# Fitting a nanobody to a helical face of a nucleotide pyrophosphohydrolase

A helical surface that mixes hydrocarbon with charged and amide side chains poses a chemical problem: a binder must cover the nonpolar groups without leaving their polar neighbours stripped of water and unpaired. The target here, a nucleotide pyrophosphohydrolase from Roseburia, presented such a surface to a 124-residue nanobody. All structures and outcomes came from comparing computed models of the complex, and none was measured.

Target sequence: MQGKWVNLYNILKNIEEDFLDYQNRKNLLPIREQLNNIQEFAVWFLQKNPLGMDKEAFIQTKKEIIAILQDIVSAIEENDYVLMHDAITYGVMEYLKACNPELVEAE

Starting nanobody: EVQVVESGGGLVQPGGSLRLSCAASGFTSSFGGRPVAWYRQAPGNQHERVAIIYVLDITEYRDSVKGRFTISRDNAKNTGYLQMNSLKSEDTAVYYCATQRRFSRGDYDDFDYWGQGTQVTVSS

Structure prediction before any mutation:
């Protein structure tokens, strides 16, 4: 369970490092291959409320998570690697760190 | 012009099933990121959301229909679906399909396009 999200984080981190490579920055296939895992994390987060947010905070967080996923889909459709980078680095990966404190300590 | 058309309503006995369809046309971009929702309204009641499917097929259901209804979609056909099983008399209503013109960062419950509705009647 928690190891699954740590693994997803590490995969995304490696993709992020490859994204900095000039030749790789426009290649969105590695992220497309992770969409099912990102979707599973989002669903788990929304079902479990793992950070224990109150109702109002959780509603706002749901809107943010849905917006992050919409940015990812838009980035794929438009081949917008800057938008993808932002959605992964400052969206998905931040929520993965929030749910898995060990990721923060290892950095 | 963007149009949304519901179909598949009808008269069924309690315990029966219906599958509603929501055909969308006139969009210039992909259907797949847009939320698609089903609402219903019984006489004398306000609209209530029955189910919604968000980006990447994330779904939510009204508590009274969980386990009985399934929302889905076919993005290649710009069509949404509501499979309704184990129907009860309280499910009797006009069912409306709703969607947004494009991806919205604001209120995901603020829908731009609504169909005319399809009647579902559950009666013994």
């Amino acid at each position: 369970m928690q190891g699954k999200w740590v693994n997803l984080y590490n995969i995304l981190k490696n993709i992020e490092e490859d994204f900095l490579d000039y030749q790789n920055r426009k290649n969105l296939l590695p992220i497309r291959e992770q969409l099912n895992n990102i979707q599973e994390f989002a669903v788990w987060f929304l079902q479990k409320n793992p950070l224990g947010m109150d109702k109002e905070a959780f509603i706002q967080t749901k809107k943010e998570i849905i917006a992050i996923l919409q940015d990812i889909v838009s980035a794929i459709e438009e081949n917008d690697y800057v938008l993808m980078h932002d959605a992964i680095t400052y969206g998905v990966m931040e929520y993965l760190k929030a749910c898995n404190p060990e990721l923060v300590e290892a950095e | 012009e963007v149009q949304v058309v519901e179909s598949g309503g009808g008269l069924v006995q309690p315990g029966g099933s219906l599958r509603l369809s929501c055909a969308a046309s006139g969009f210039t971009s992909s259907f797949g990121g847009r939320p698609v929702a089903w609402y219903r309204q019984a006489p004398g009641n306000q609209h209530e959301r029955v189910a919604i499917i968000y980006v990447l097929d994330i779904t939510e259901y009204r508590d009274s229909v969980k386990g009985r209804f399934t929302i889905s979609r076919d993005n290649a056909k710009n069509t949404g679906y509501l499979q309704m099983n184990s129907l009860k008399s309280e499910d009797t209503a006009v069912y409306y399909c709703a969607t947004q013109r494009r991806f919205s960062r604001g209120d995901y419950d603020d829908f731009d396009y609504w169909g005319q509705g399809t009647q579902v009647t559950v009666s013994s």

Residues are numbered sequentially along each chain, without an antibody numbering scheme. In the starting model, the nanobody's second binding loop, CDR2, laid Tyr54, Val55, Leu56 and Ile58 over a patch including target Val43, Ile66, Leu69 and Val73. CDR1 reached target Gln70 and Glu77, while CDR3 met Lys63 and Ser74. Each variant was made from the best design so far, called the parent sequence.

## The CDR3 and CDR1 loops

Against the parent sequence, Tyr108Pro was predicted to make a better binder. The CDR3 tyrosine had rested on target Lys63. Proline kept that contact and also reached Ile66, while neighbouring binder Asp107 gained packing and a salt bridge with Lys63. Proline restricts the backbone, which may have settled the loop against the helix. The edit was carried forward.

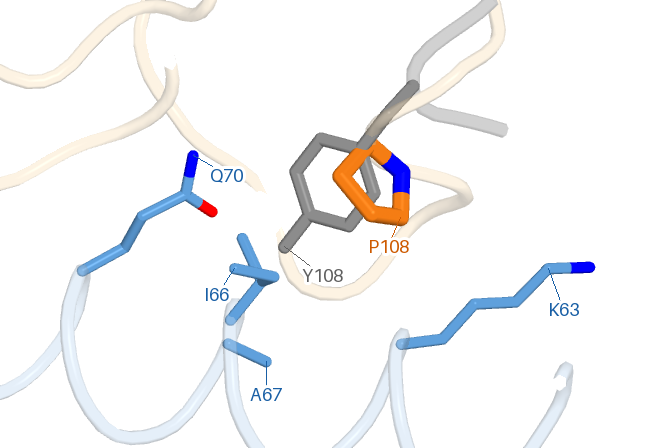
Tyr108Pro, with the old side chain in gray, the new one in orange, and target Lys63, Ile66, Ala67 and Gln70 in blue. Each close-up shows one of several predicted models, with close polar atoms joined by dashes; some don't hold up in repeat predictions, and the text doesn't count them.

The Phe103Leu variant was predicted to keep about the same affinity. In CDR3, phenylalanine had only grazed target Gln70 and Ser74, whereas leucine packed against Gln70 and Val73. The closer fit brought no clear advantage, and the parent sequence stayed as it was.

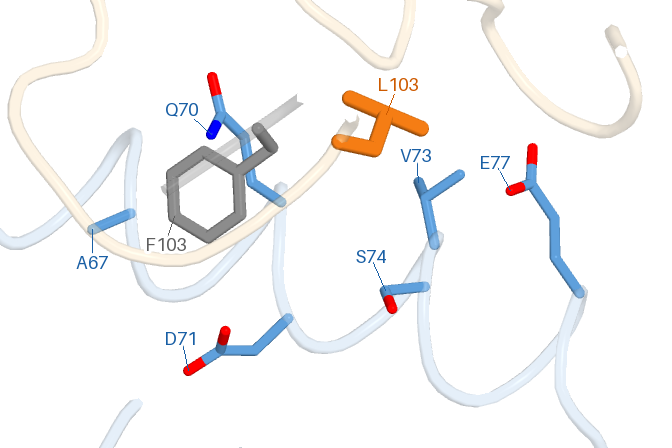
Phe103Leu beside target Gln70, Val73 and Ser74.

For the Ser30Gly+Pro108His variant, computed affinity declined sharply. Ser30 in CDR1 had hydrogen-bonded to target Glu77, and binder Pro108 had covered Lys63 and Ile66. The variant could not be placed reliably, so its contacts were unknown. Either the missing hydroxyl or greater loop flexibility could have been responsible.

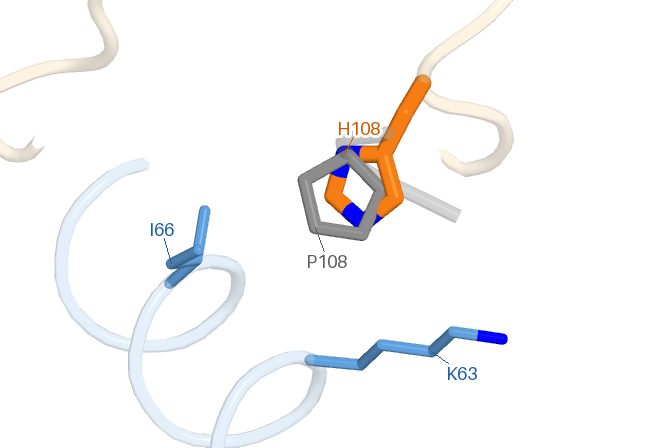
Pro108His beside target Lys63 and Ile66.

## CDR2 and the surrounding polar contacts

With Val55Thr in place, modelled binding was far weaker than for the parent sequence, and no dependable pose emerged. This CDR2 valine had nestled against target Leu69, Gln70 and Val73. Threonine has nearly the same shape but exchanges a methyl for a hydroxyl, which was probably costly to bury against so much hydrocarbon.

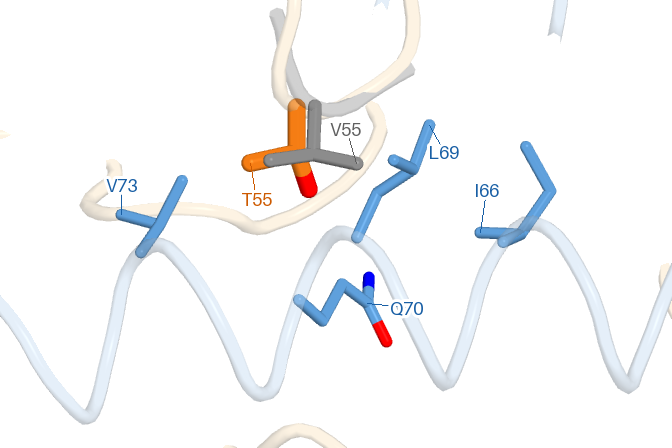
Val55Thr, overlaid on the parent pose, with target Leu69, Gln70 and Val73.

Compared with the parent sequence, Tyr54Phe+Leu56Ser was predicted to give a much poorer binder. Binder Tyr54 had hydrogen-bonded to target Lys62 and leaned on Ile66. Binder Leu56 had packed against Gln39, Leu69 and Val73, with a backbone hydrogen bond to Gln39. The edits removed both a phenolic hydroxyl and a nonpolar branch, leaving the pose uncertain and their separate effects unresolved.

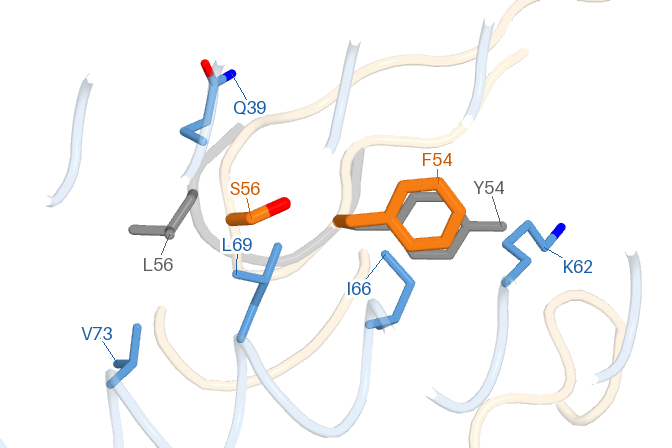
Tyr54Phe+Leu56Ser, overlaid on the parent pose, with target Gln39, Lys62, Ile66, Leu69 and Val73.

The Glu60Asn+Arg102Pro variant lost predicted affinity. Glu60 in CDR2 had formed a salt bridge with target Lys62, which the shorter, neutral asparagine scarcely reached. Arg102 in CDR3 had paired with target Glu78, whereas proline found no lasting partner. Binder Ser30 also lost its bond to Glu77. Reduced charge pairing was a plausible cause, though neither edit was tested alone.

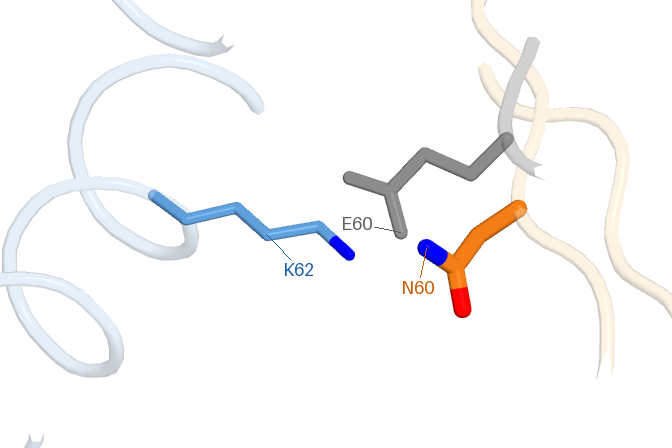
Glu60Asn beside target Lys62.

For the Ser30Phe variant, predicted affinity fell steeply, and the model settled on no convincing complex. Phenylalanine could not reproduce the serine's hydrogen bond to target Glu77, and its large nonpolar ring probably suited this acidic part of the site poorly.

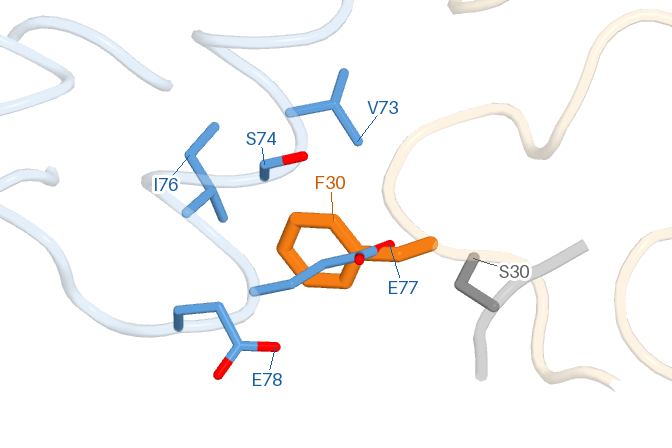
Ser30Phe, overlaid on the parent pose, with target Val73, Glu77 and Glu78.

With Leu56Met in place, binding was expected to be much weaker than for the parent sequence. No trustworthy pose showed what became of leucine's contacts with target Gln39, Leu69 and Val73. Methionine is also nonpolar, but is unbranched and more flexible, suggesting that shape mattered here as well as hydrophobicity.

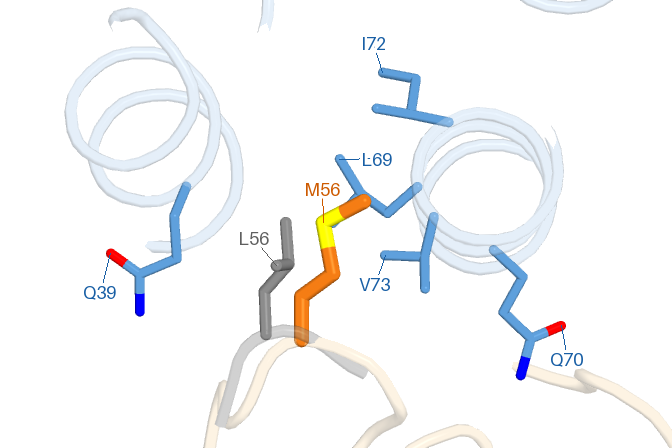
Leu56Met, overlaid on the parent pose, with target Gln39, Leu69 and Val73.

## The surface around target Gln70

Against the parent sequence, Gly33Lys+Phe103Leu was predicted to yield a better binder. Leu103 again packed against target Gln70 and Val73. In CDR1, Gly33 had brushed Gln70, while lysine made no persistent contact. Elsewhere, binder Arg34 gained a salt bridge to Glu77, binder Gln100 hydrogen-bonded to Gln70, and framework Arg49 no longer sat near the like charge of target Lys62. Binder Ser30 lost its bond to Glu77, and Asp107 its packing against Lys63.

Because Phe103Leu alone had been neutral, Lys33 seemed to help indirectly, perhaps by repositioning the loops, either alone or together with leucine. Both edits were carried forward.

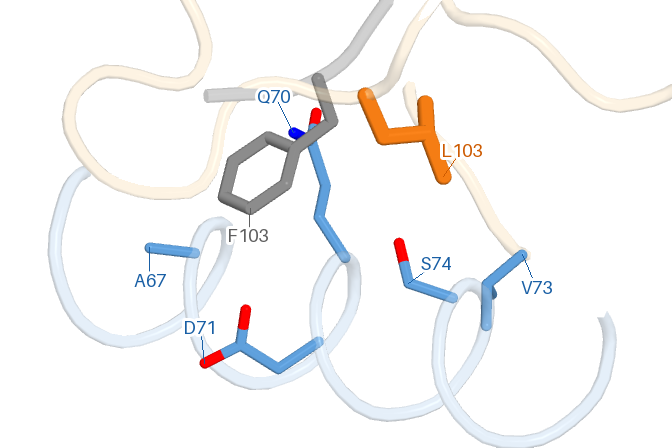
Phe103Leu among target Ala67, Gln70, Val73 and Ser74.

The Ile58Phe+Gln100His variant was predicted to lose much of its affinity and had no reliable pose. Ile58 in CDR2 had lain against target Val43 and Ile66, and Gln100 in CDR3 had bonded to Gln70. A rigid ring might have crowded the first site or misaligned the hydrogen bond at the second.

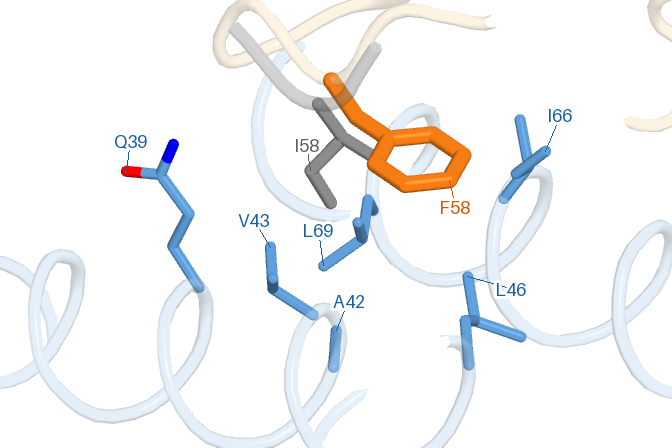
Ile58Phe beside target Val43, Leu46 and Ile66.

For the Tyr54Lys+Leu56Ile variant, modelled affinity dropped greatly, and the binder's placement became uncertain. Lysine replaced the ring that had covered target Ile66, potentially bringing a positive charge near target Lys62. Isoleucine moved the branch point of the side chain that had fitted Gln39, Leu69 and Val73. Either change could have spoiled CDR2 packing.

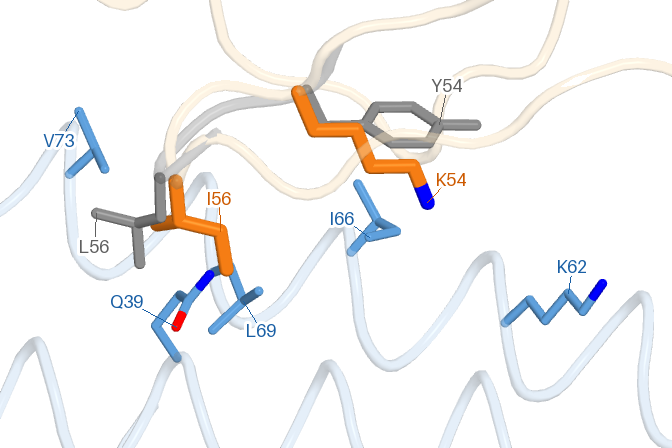
Tyr54Lys+Leu56Ile, overlaid on the parent pose, with target Gln39, Lys62, Ile66, Leu69 and Val73.

With Val55Ile in place, computed binding was far weaker than for the parent sequence. Isoleucine retained valine's contact with target Leu69 but lost Gln70 and Val73. Binder Lys33 now touched Val73, while binder Ser104 lost its backbone hydrogen bond to Gln70. Together with the threonine result, this suggested that position 55 needed both valine's small size and its nonpolar surface.

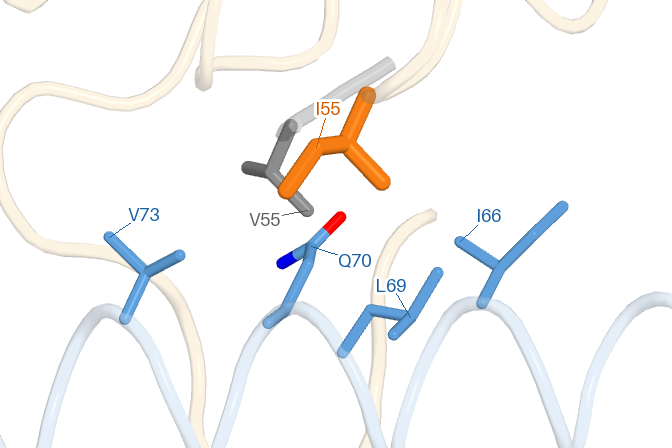
Val55Ile beside target Ile66, Leu69, Gln70 and Val73.

Relative to the parent sequence, Ser104Gln+Arg105Ile was predicted to make a poorer binder. In CDR3, Gln104 preserved the backbone bond to target Gln70. Position 105 traded a salt bridge with target Asp71 for packing against Leu83, and binder Pro108 lost contact with Lys63. The new nonpolar contact may not have repaid the lost charge pair, although the edits were not separated.

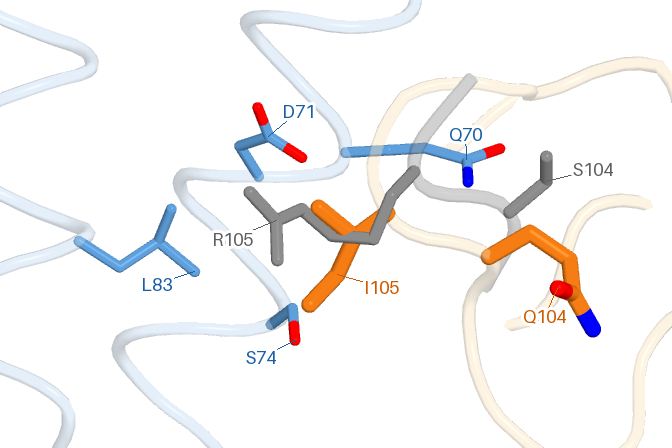
Ser104Gln+Arg105Ile with target Gln70, Asp71, Ser74 and Leu83.

The Glu60Gln+Leu103Ile variant suffered a large loss of predicted affinity, with no well-defined complex. Glutamine removed the charge that had paired with target Lys62, and isoleucine reshaped the side chain that had met Gln70 and Val73. Both variants that neutralized binder Glu60 had thus lost ground, but each carried another edit.

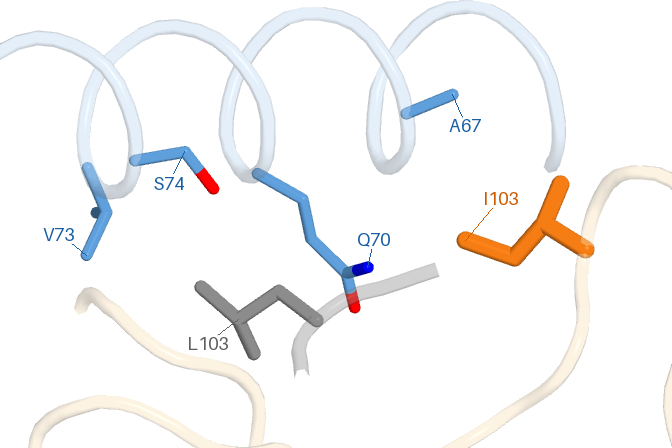
Leu103Ile, overlaid on the parent pose, with target Gln70 and Val73.

## CDR3 along target Lys63 to Asp71

For the Asp107Glu variant, computed affinity declined. Asp107 by then only skimmed target Lys63, and glutamate skimmed Gln70 instead. New contacts joined binder Arg102 to Glu78, the Gly106 backbone to Asp71, and Pro108 to Ala67. However, binder Arg105 lost its salt bridge to Asp71, Ile58 left Val43, and Pro108 left Lys63. The longer side chain apparently rearranged the interface at a net cost.

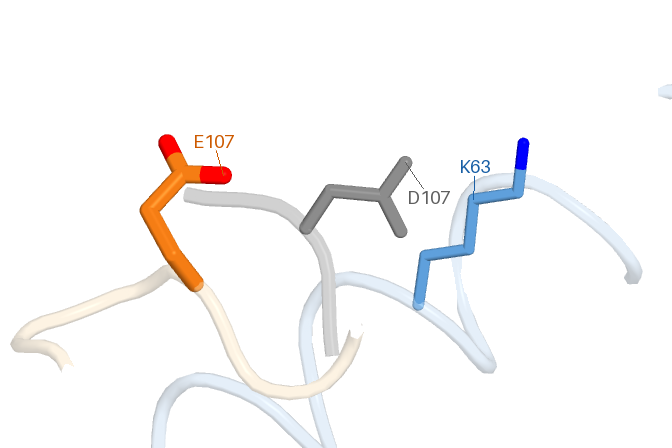
Asp107Glu beside target Lys63.

With Asp107Asn in place, predicted binding was weaker than for the parent sequence. The similarly sized, neutral amide lost even the light contact with target Lys63. Attraction to that lysine may have mattered, though the glutamate result suggested that charge alone was insufficient.

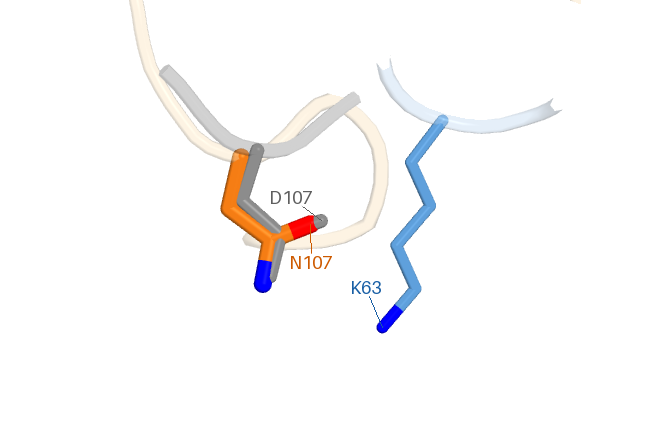
Asp107Asn beside target Lys63.

Against the parent sequence, Gly106Thr was predicted to produce a better binder. Glycine had lightly touched target Ala67, and threonine made no consistent target contact, so the contacts did not explain the gain. Replacing glycine may have stiffened CDR3 in a useful shape. The edit was carried forward.

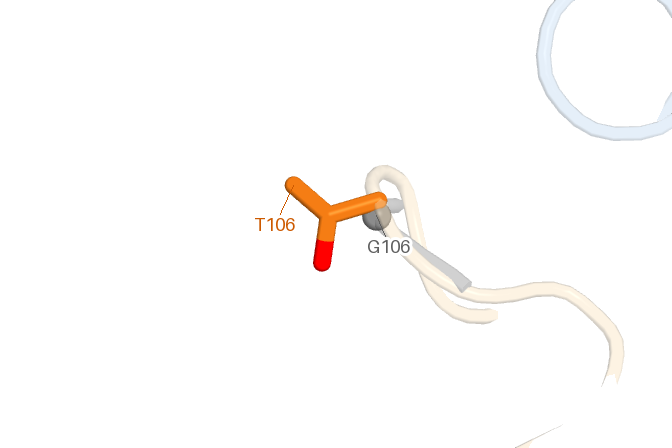
Gly106Thr, with no target residue near enough to be drawn.

The Ser30Ala+Ser104Leu variant was computed to lose affinity heavily. In the parent sequence, Ser30 was again touching and hydrogen-bonding to target Glu77, whereas alanine did neither. Leu104 reached target Leu83 but gave up the backbone bond to Gln70, which bonded instead to the backbones of binder Leu103 and Thr106. Binder Arg105 lost its packing against Asp71. The disturbance to either loop could have caused the decline.

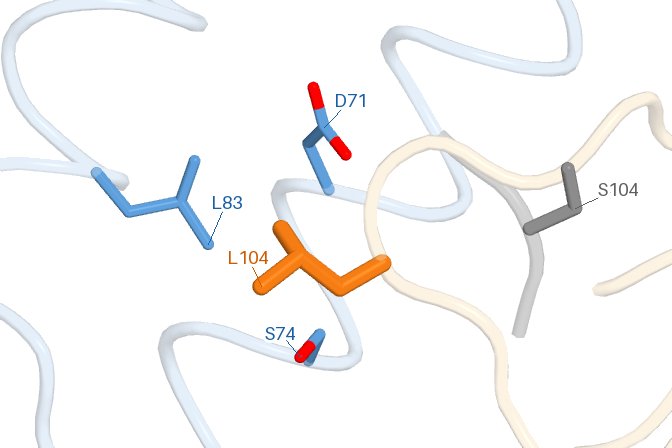
Ser104Leu, with the parent overlaid on the new pose, beside target Asp71, Ser74 and Leu83.

For the Gly32Phe+Gln100Tyr variant, predicted affinity fell markedly. Position 32 in CDR1 had no stable target contact before or after. Tyr100 kept a hydrogen bond to target Gln70 and added packing, but Gln70's backbone partner shifted from binder Ser104 to Leu103, and binder Arg105 lost both packing and its salt bridge with Asp71. Bulk from either ring may have displaced CDR3.

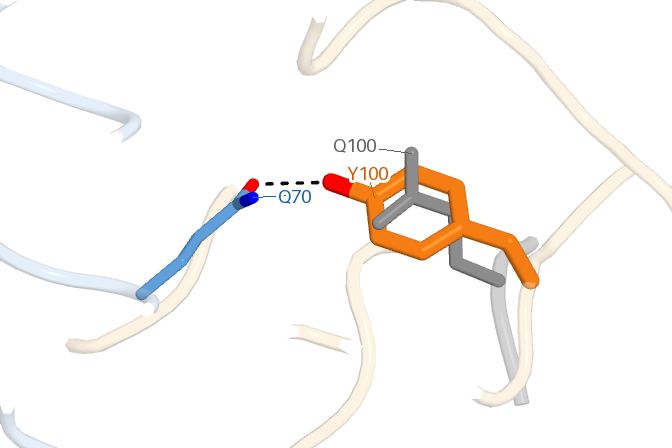
Gln100Tyr beside target Gln70.

## The whole interface

The best design was Gly33Lys+Phe103Leu+Gly106Thr+Tyr108Pro. It was predicted to bind far better than the starting nanobody, and its interface was modelled with confidence.

Final nanobody: EVQVVESGGGLVQPGGSLRLSCAASGFTSSFGKRPVAWYRQAPGNQHERVAIIYVLDITEYRDSVKGRFTISRDNAKNTGYLQMNSLKSEDTAVYYCATQRRLSRTDPDDFDYWGQGTQVTVSS

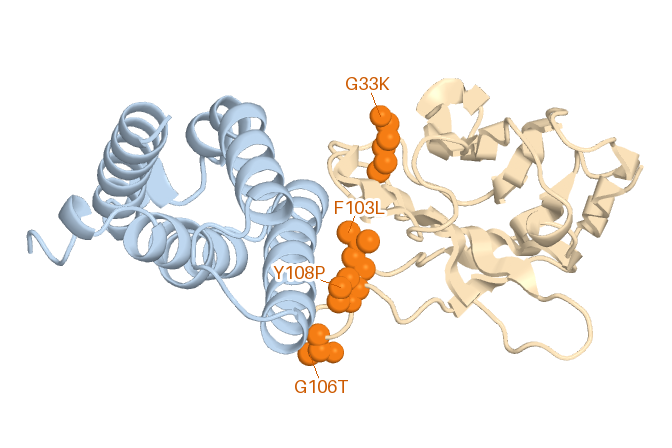
The final complex, with the target in pale blue, the binder in pale orange, and side chains that differ from the start as orange spheres.

The predictions favored a closely fitted CDR2 over the target's nonpolar patch. The clearest preferences were for binder Val55 and Leu56 against target Leu69 and Val73, where even conservative single edits were very costly. Aromatic Tyr54 and aliphatic Ile58 completed the cover over target Ile66 and Val43, although they were tested only in paired edits.

Around this patch, the favored design supplied complementary polar partners: acidic Glu60 for target Lys62, basic Arg105 for Asp71, Arg34 and small, polar Ser30 for Glu77, and Gln100 and the Ser104 backbone for Gln70. In CDR3, the predictions preferred proline at 108, a short acid at 107 and threonine over glycine at 106, with Leu103 adopted alongside Lys33 in CDR1. They argued against polarity or extra bulk at 55, reshaping Leu56, a large ring at 30, and combinations that gave up salt bridges for additional packing.